The site on tRNA 2-thiouridine synthesizing protein A from Desulfonatronum is a largely helical surface where aliphatic and aromatic side chains sit alongside charged ones. A binder has to cover the greasy parts closely without burying polar groups that lack a partner. All structures and binding changes here come from a computer model assessing predicted interfaces, not from measurement.

Target sequence: MEILTMETRTMQETHPSEWEFDEEFDGGEETCGRVIINLYTYLLPMPPGTKVLLISKDPAAHIEFPAWCRMTKNTLLDKRHPYYLIEYKPELKKE

Starting binder: SREKLVDEKLNLIMSTPMPNEARAALIYLITQIIFLLMKAKREGMSKKAKRKFRKAVRRVLKEVEKELKKFKNKKEYIRVARTIANAAIDYIN

Predicted starting complex, target first:
């Protein structure tokens, strides 16, 4: 039995198909600050270079998330709200 | 608890009117405090680990203050940053 292909019918409601990622993190409609804190906690045990698809519907995400990425040195590879593609890079600085 | 500290300081940030980019810098401070608390816990919360924690929090605070200086209402945002850092320092003592 062939499975109906849904990808062509919903691609306008999903992230760009060329994005490659290892993990998905759905922040939903939570405020961007809460999403960032939860995402950071989730990423702490992950290996360097882990690519994460973040989903955040908070209207502030398109400003706050890129700014946070700049400070943490994580690479924001691409964004198309509510989707954000991040490469996790662990902190290297001594405290 | 760590969760209560984080929740209280996130609420402080969200209840203070500020540009989104300033908010992001303050959220960065919280994430670094979470990381530093984890490190101190891994080191057994010894007196040495707590001293390293306090020094590192002050260093991150200076980094955040530098980012906040570009805003017109910078004094208010820096005051919030210092409140967050001091709460973390009080928490580990």
């Amino acid at each position: 039995m062939e499975i109906l292909t849904m990808e062509t019918r919903t691609m306008q409601e999903t992230h760009p198909s060329e994005w490659e990622f290892d993990e998905e993190f759905d922040g939903g409609e939570e405020t961007c600050g809460r999403v960032i804190i939860n995402l950071y906690t989730y990423l702490l045990p992950m290996p360097p270079g882990t690519k994460v698809l973040l989903i955040s519907k908070d209207p502030a995400a398109h400003i706050e998330f890129p700014a946070w990425c700049r400070m943490t040195k994580n690479t924001l590879l691409d964004k198309r709200h509510p989707y954000y593609l991040i490469e996790y890079k662990p902190e290297l600085k001594k405290e | 608890s760590r969760e209560k500290l984080v929740d209280e300081k996130l609420n402080l940030i969200m209840s203070t009117p500020m540009p989104n980019e300033a908010r992001a810098a303050l959220i960065y401070l919280i994430t670094q405090i979470i990381f530093l608390l984890m490190k101190a816990k891994r080191e057994g919360m010894s007196k040495k680990a707590k001293r390293k924690f306090r020094k590192a929090v002050r260093r991150v605070l200076k980094e955040v203050e530098k980012e906040l200086k570009k805003f017109k209402n910078k004094k208010e945002y820096i005051r919030v940053a210092r409140t967050i850092a001091n709460a973390a320092i009080d928490y580990i003592n």

Each variant is built from, and compared with, the best design so far, called the incumbent.

## Variant 1: M14S

With M14S, predicted affinity falls. Met14, in the binder's first helix, rests against the target's loop residue Thr31. Serine makes no lasting contact, probably because it is too short to reach, and binder Ala24 also loses target Glu64. A new contact between binder Ile34 and target Ile37 does not make up the difference.

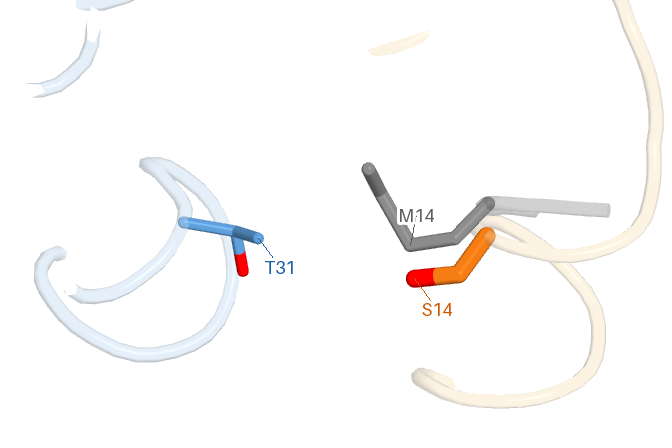
M14S near target Thr31, with the old side chain in gray, the new one in orange and the target in blue. The close-ups each come from a single predicted structure, whose polar contacts are dashed; the discussion ignores those that don't recur across predictions.

## Variant 2: L10R/I27A/F35I/M38W

L10R/I27A/F35I/M38W is far less likely to bind, by the model. In the incumbent, Leu10 covers target Gly33, Arg34 and Ile37, Ile27 meets Gly33 and Ile36, Phe35 meets Tyr40, and Met38 meets Leu44. The variant cannot be placed reliably. Adding charge and reshaping so much nonpolar surface plausibly spoils the fit, but no single mutation can be blamed.

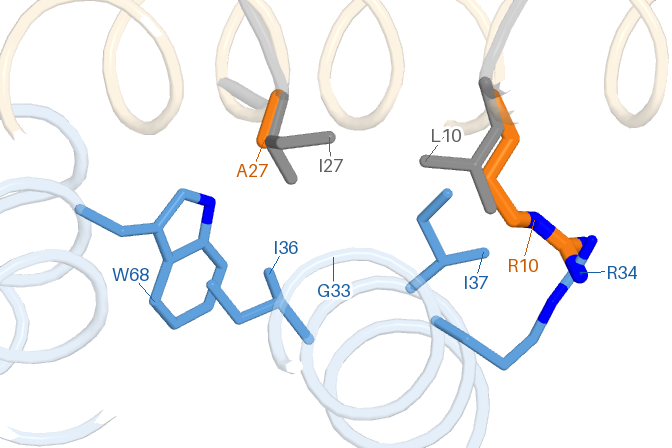
L10R and I27A, laid onto the earlier design's pose, with target Gly33, Arg34, Ile36, Ile37 and Trp68.

## Variant 3: Y28H/T31S/K39L/E67N

Y28H/T31S/K39L/E67N underperforms badly in silico. Binder Tyr28 normally lies against target Met71 and Thr72, while binder Thr31 touches Tyr40 and hydrogen-bonds to Trp68. Binder Glu67 also meets Met71, and Lys39 has no regular partner. The variant's binding mode is uncertain, so it is only an inference that the smaller residues at 28 and 31 leave the interface underfilled.

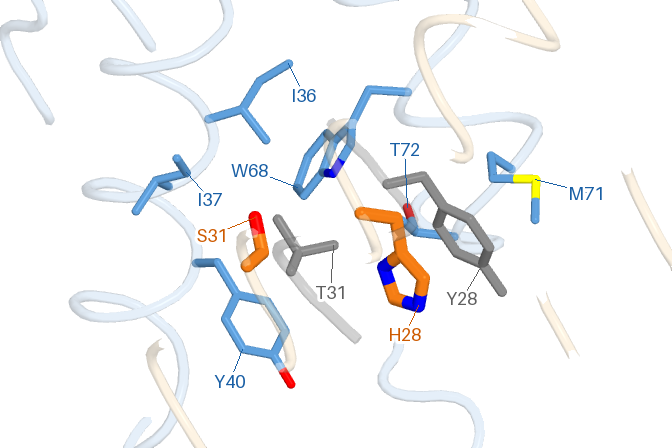
T31S and Y28H with target Tyr40, Trp68, Met71 and Thr72.

## Variant 4: I27V

I27V leaves predicted affinity about level. Valine, in the binder's second helix, keeps isoleucine's contacts with target Gly33 and Ile36. It is still nonpolar and beta-branched, which seems sufficient here. The incumbent keeps Ile27.

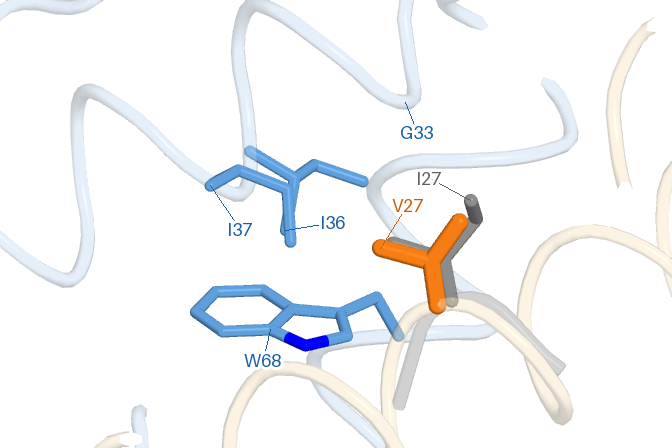
I27V with target Gly33, Ile36, Ile37 and Trp68.

## Variant 5: I34V

Predicted affinity drops sharply with I34V. Binder Ile34 only grazes target Ile37 and Thr41, and valine loses even that. Binder Ala24 also leaves target Ala67, and binder Thr31 loses its hydrogen bond to Trp68. The faint direct contacts hardly explain so large an effect; Ile34 may help seat the second helix.

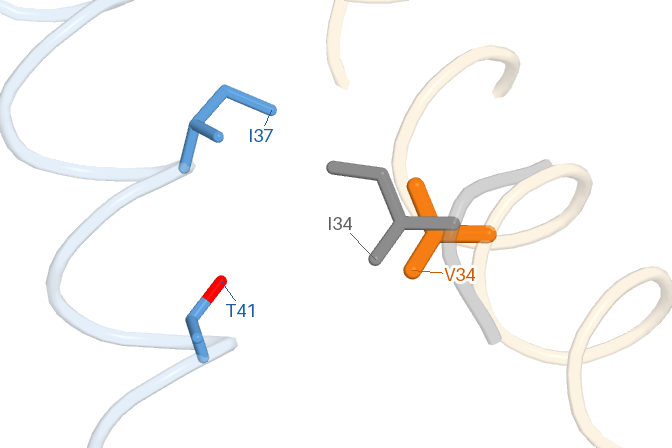
I34V with target Ile37 and Thr41.

## Variant 6: N20H

N20H outperforms the incumbent in silico. Asn20, at the start of the binder's second helix, touches target Ile63 and Glu64. Histidine keeps both, reaches Ala60 and hydrogen-bonds to Glu64. Its ring probably suits this mixed patch by offering both a flat surface and a donor for the carboxylate. The N20H design becomes the incumbent.

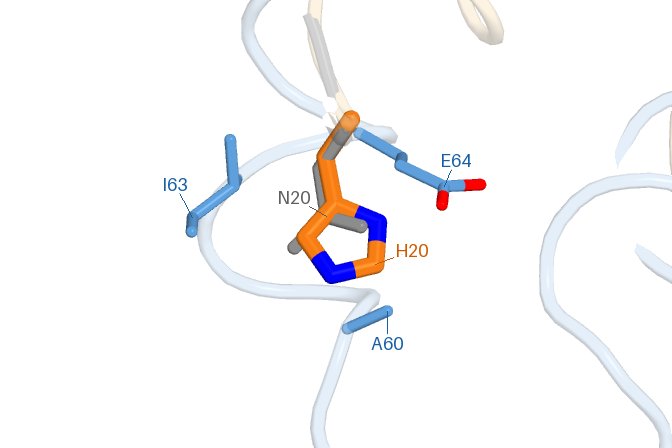
N20H with target Ala60, Ile63 and Glu64.

## Variant 7: Q32M

By the model, Q32M makes little difference to binding. Binder Gln32 only brushes target Tyr40 and Glu91, so little is lost when methionine finds no lasting partner. Binder Thr31 picks up target Ile37 without evident benefit, and Gln32 stays.

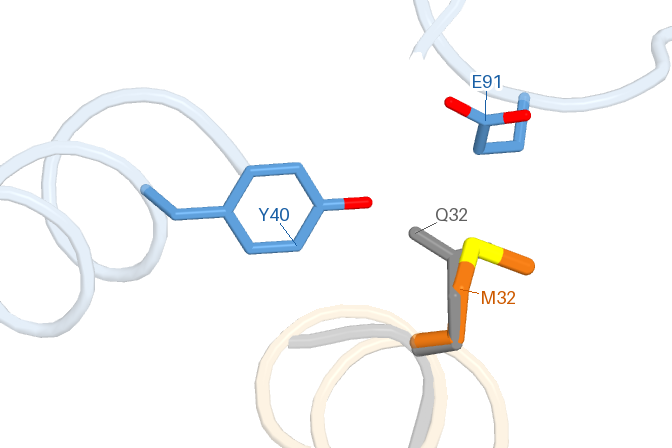
Q32M with target Tyr40 and Glu91.

## Variant 8: E21Q/R23H/I27L/Q32N

E21Q/R23H/I27L/Q32N is expected to hurt binding severely. Binder Gln21 gives up glutamate's salt bridge to target Arg70, and His23 hydrogen-bonds to Glu64 where arginine formed a salt bridge. Leu27 keeps target Gly33 but loses Ile36, Asn32 has no partner, and binder Val6 slips off Ile37. Weaker charge pairing and a poorer shape at 27 could both contribute.

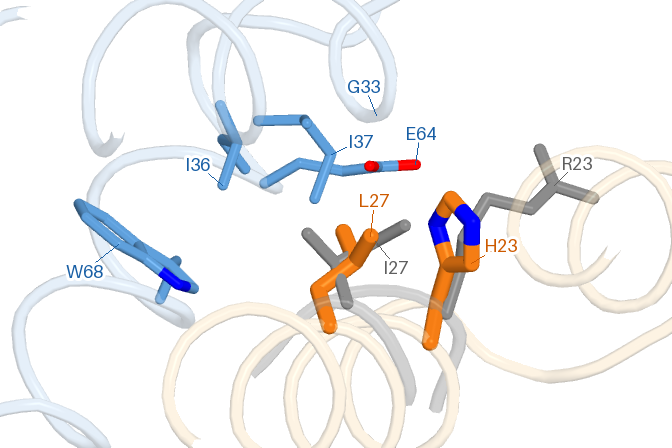
I27L and R23H with target Gly33, Ile36 and Glu64.

## Variant 9: E21K

E21K performs about as well as the incumbent in silico. The binder's salt bridge to target Arg70 gives way to neighboring positive charges, while binder Phe35 gains a contact with Leu92. That bridge appears dispensable, which makes E21Q an unlikely main cause of the previous result. Glu21 remains.

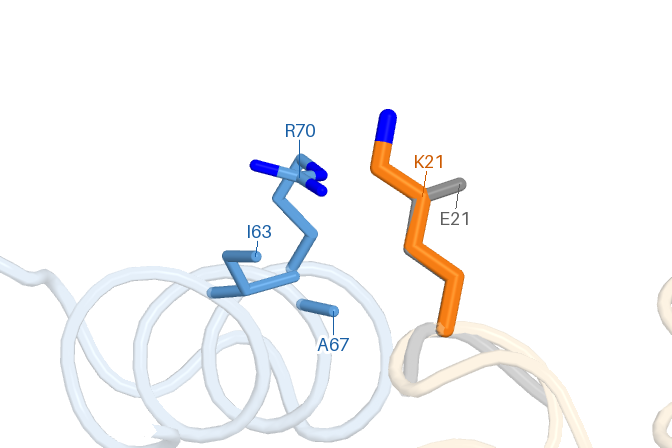
E21K with target Ile63, Ala67 and Arg70.

## Variant 10: F35A/K39R/E63K/N73D

Predicted affinity rises with F35A/K39R/E63K/N73D. Binder Phe35 touched target Tyr40 and Glu91, whereas alanine sits against Tyr40, Leu44 and Leu92. Arg39 trades lysine's glancing contact with target Glu95 for contact with Leu92. In the binder's third helix, Lys63 hydrogen-bonds to the backbone of target Met71, which glutamate only skimmed. Binder loop position 73 remains out of contact.

Elsewhere, binder Tyr28 gains target Trp68, binder Thr31 gains Ile37, and Gln32 hydrogen-bonds to Tyr40. Removing the bulky ring may let the helix settle closer, although the credit belongs to the whole set. All four mutations are carried forward.

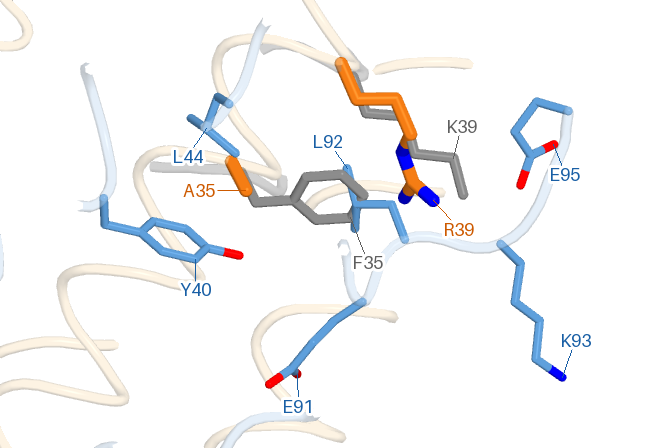
F35A and K39R with target Tyr40, Leu44, Glu91, Leu92 and Glu95.

## Variant 11: A24I/I27Q/Y28F/R39S

For A24I/I27Q/Y28F/R39S, predicted affinity is much lower. Binder Ile24 exchanges target Glu64 for Met71, polar Gln27 loses Ile36, and Ser39 loses Leu92. Binder Phe28 lacks the hydroxyl that bonded to Glu91 and also loses Trp68. The first helix sheds contacts with target Ile37 and Thr31, so added bulk at 24 may be wedging the proteins apart, though the mutations cannot be separated.

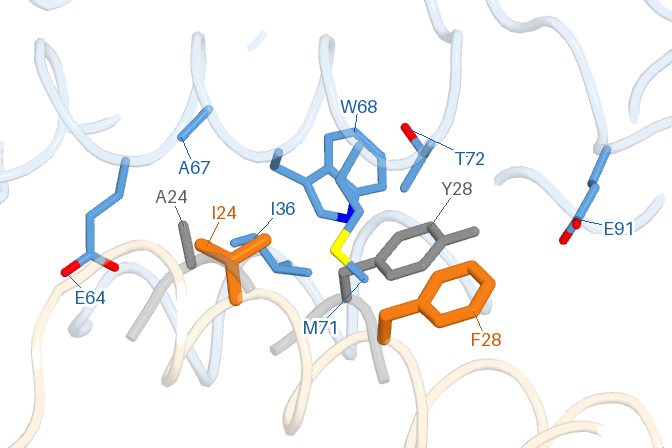
A24I and Y28F with target Glu64, Ala67, Trp68, Met71 and Glu91.

## Variant 12: E67N

Predicted affinity hardly moves with E67N. Asparagine in the binder's third helix touches target Met71 just as glutamate does, so the charge seems unimportant. This also points away from E67N as the problem in variant 3. Glu67 is retained.

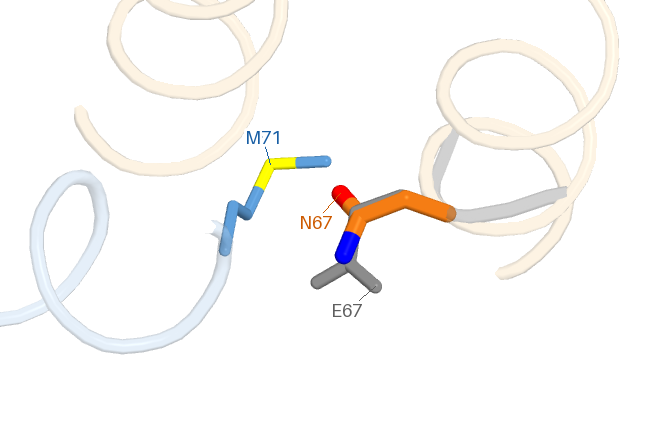
E67N with target Met71.

## Variant 13: D7G/L10R/Y28F/A35V

D7G/L10R/Y28F/A35V makes the design much less likely to bind, by the model. Binder Gly7 removes the salt bridge to target Arg34, just as Arg10 brings a like charge beside it and loses Gly33. Phe28 again loses target Trp68 and Glu91, and Val35 keeps only Tyr40. Binder Thr31 loses its bond to Trp68 too. Repulsion, lost hydrogen bonds and crowding are all plausible causes.

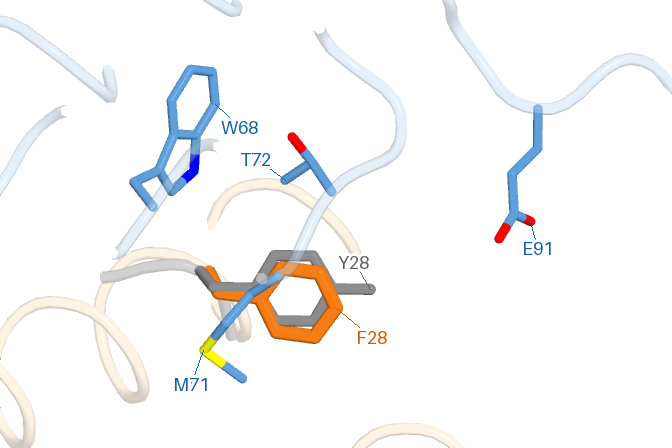
Y28F with target Trp68, Met71, Thr72 and Glu91.

## Variant 14: K52E

K52E is expected neither to help nor to hurt. At this position in the binder's third helix, neither side chain holds a target contact, which probably explains why reversing the charge is tolerated. Lys52 stays.

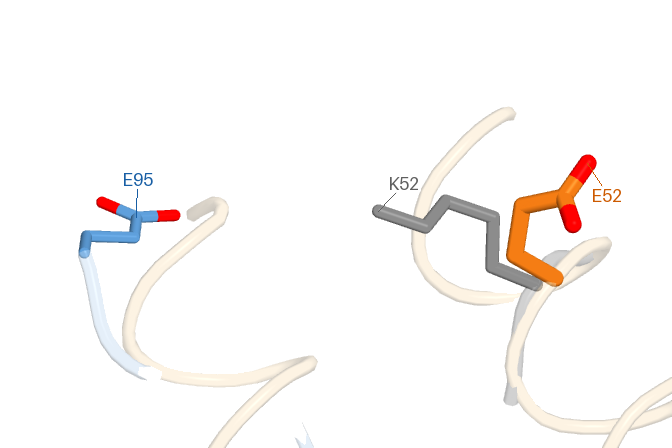
K52E with target Glu95.

## Variant 15: D7N

With D7N, predicted affinity is essentially unchanged. The salt bridge from the binder's first helix to target Arg34 becomes a hydrogen bond, so a neutral acceptor seems to serve as well as a carboxylate. The incumbent keeps Asp7.

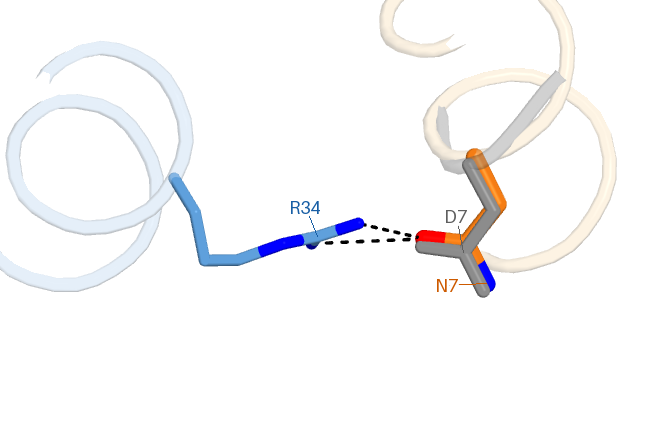
D7N with target Arg34.

## Variant 16: T31I

T31I underperforms by a wide margin in silico. Binder Thr31 nestles among target Ile37, Tyr40 and Trp68, hydrogen-bonding to the tryptophan. Isoleucine gains Ile36 but loses Trp68 altogether. Binder Tyr28 loses Trp68 as well, and Gln32 loses its bond to Tyr40. Despite the greasy surroundings, this spot appears to need threonine's hydroxyl, its smaller size, or both.

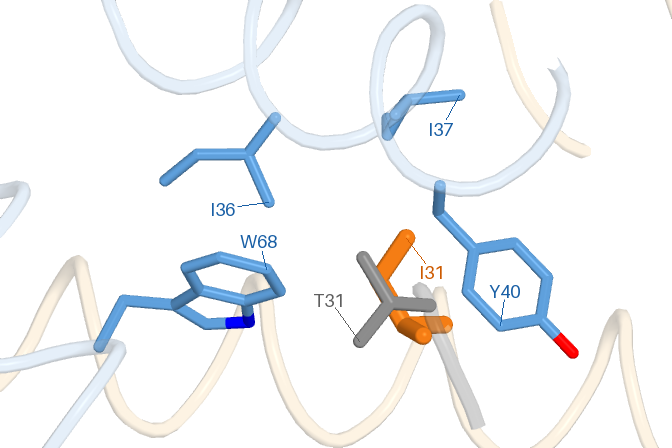
T31I with target Ile36, Ile37, Tyr40 and Trp68.

## Variant 17: A25I/Q32R/E43I/K63L

A25I/Q32R/E43I/K63L is expected to hurt binding. Binder Ile25 keeps alanine's contact with target Met71, Arg32 swaps the Tyr40 hydrogen bond for a salt bridge to Glu91, and Ile43 just brushes Glu95. Binder Leu63 cannot replace lysine's bond to the Met71 backbone, and Tyr28 loses Trp68. The new salt bridge apparently does not offset the other changes.

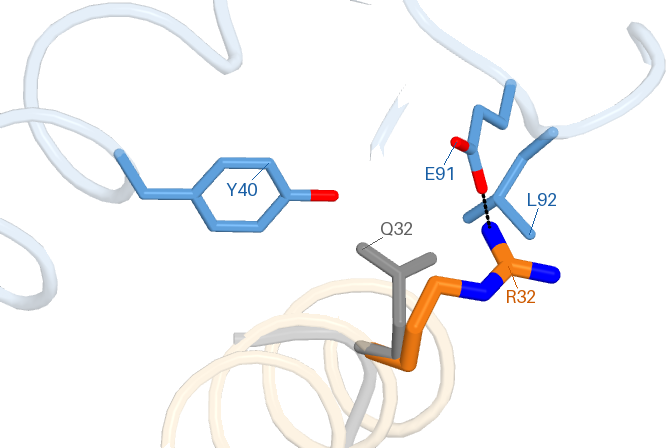
Q32R with target Tyr40, Glu91 and Leu92.

## Variant 18: R2E/Q32M/M45Y/K52R

R2E/Q32M/M45Y/K52R is about as likely to bind as the incumbent, by the model. Binder positions 2, 45 and 52 have no regular target contact before or after. Met32 trades the Tyr40 hydrogen bond for contact with target Glu91, and binder Tyr28 loses Trp68, so neither lost interaction looks essential. The incumbent stands.

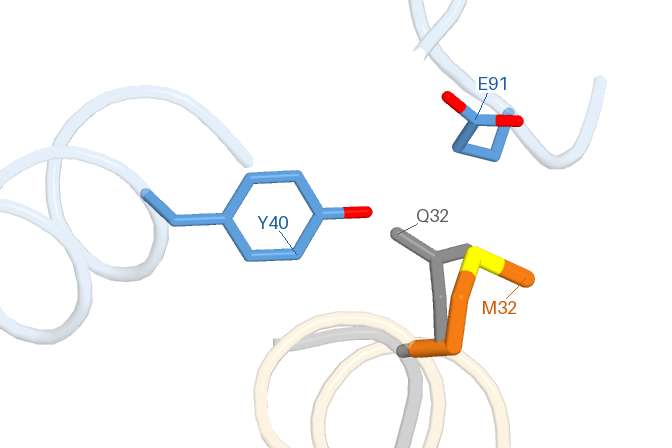
Q32M with target Tyr40 and Glu91.

## What this target wants

The best design is variant 10, which carries N20H/F35A/K39R/E63K/N73D. Its predicted affinity is far higher than that of the starting binder, and its interface is modelled with confidence.

Final binder: SREKLVDEKLNLIMSTPMPHEARAALIYLITQIIALLMRAKREGMSKKAKRKFRKAVRRVLKKVEKELKKFKDKKEYIRVARTIANAAIDYIN

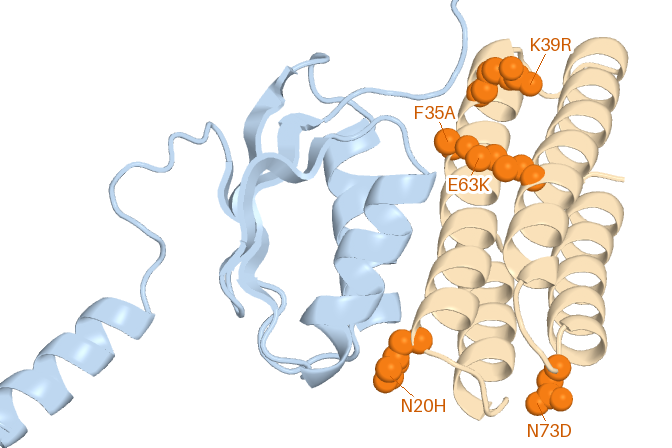
The final complex, with the target in pale blue, the binder in pale orange and side chains that differ from the start as orange spheres.

The predictions favor a closely fitted second helix on the binder, with polar groups placed where the target can answer them. The clearest single-mutation evidence supports threonine at 31 against target Trp68, isoleucine at 34 beside Ile37, histidine at 20 against Glu64, and methionine at 14 reaching the target's loop. Binder position 27 accepts isoleucine or valine over Gly33 and Ile36.

Evidence from combined mutations is less certain. It favors binder Leu10 over target Gly33 and Ile37, Arg23 paired with Glu64, Tyr28 reaching Glu91, and small alanines at 24 and 35. It also supports Arg39 against target Leu92 and Lys63 bonding to the Met71 backbone.

Binder positions 21, 32, 52 and 67 tolerate the single substitutions tried, and position 7 accepts a neutral acceptor. The predictions argue against shortening 14 or 34 and against a larger nonpolar residue at 31. More tentatively, they disfavor extra bulk at 24 or 35, losing the hydroxyl at 28, and a positive charge at 10 beside target Arg34.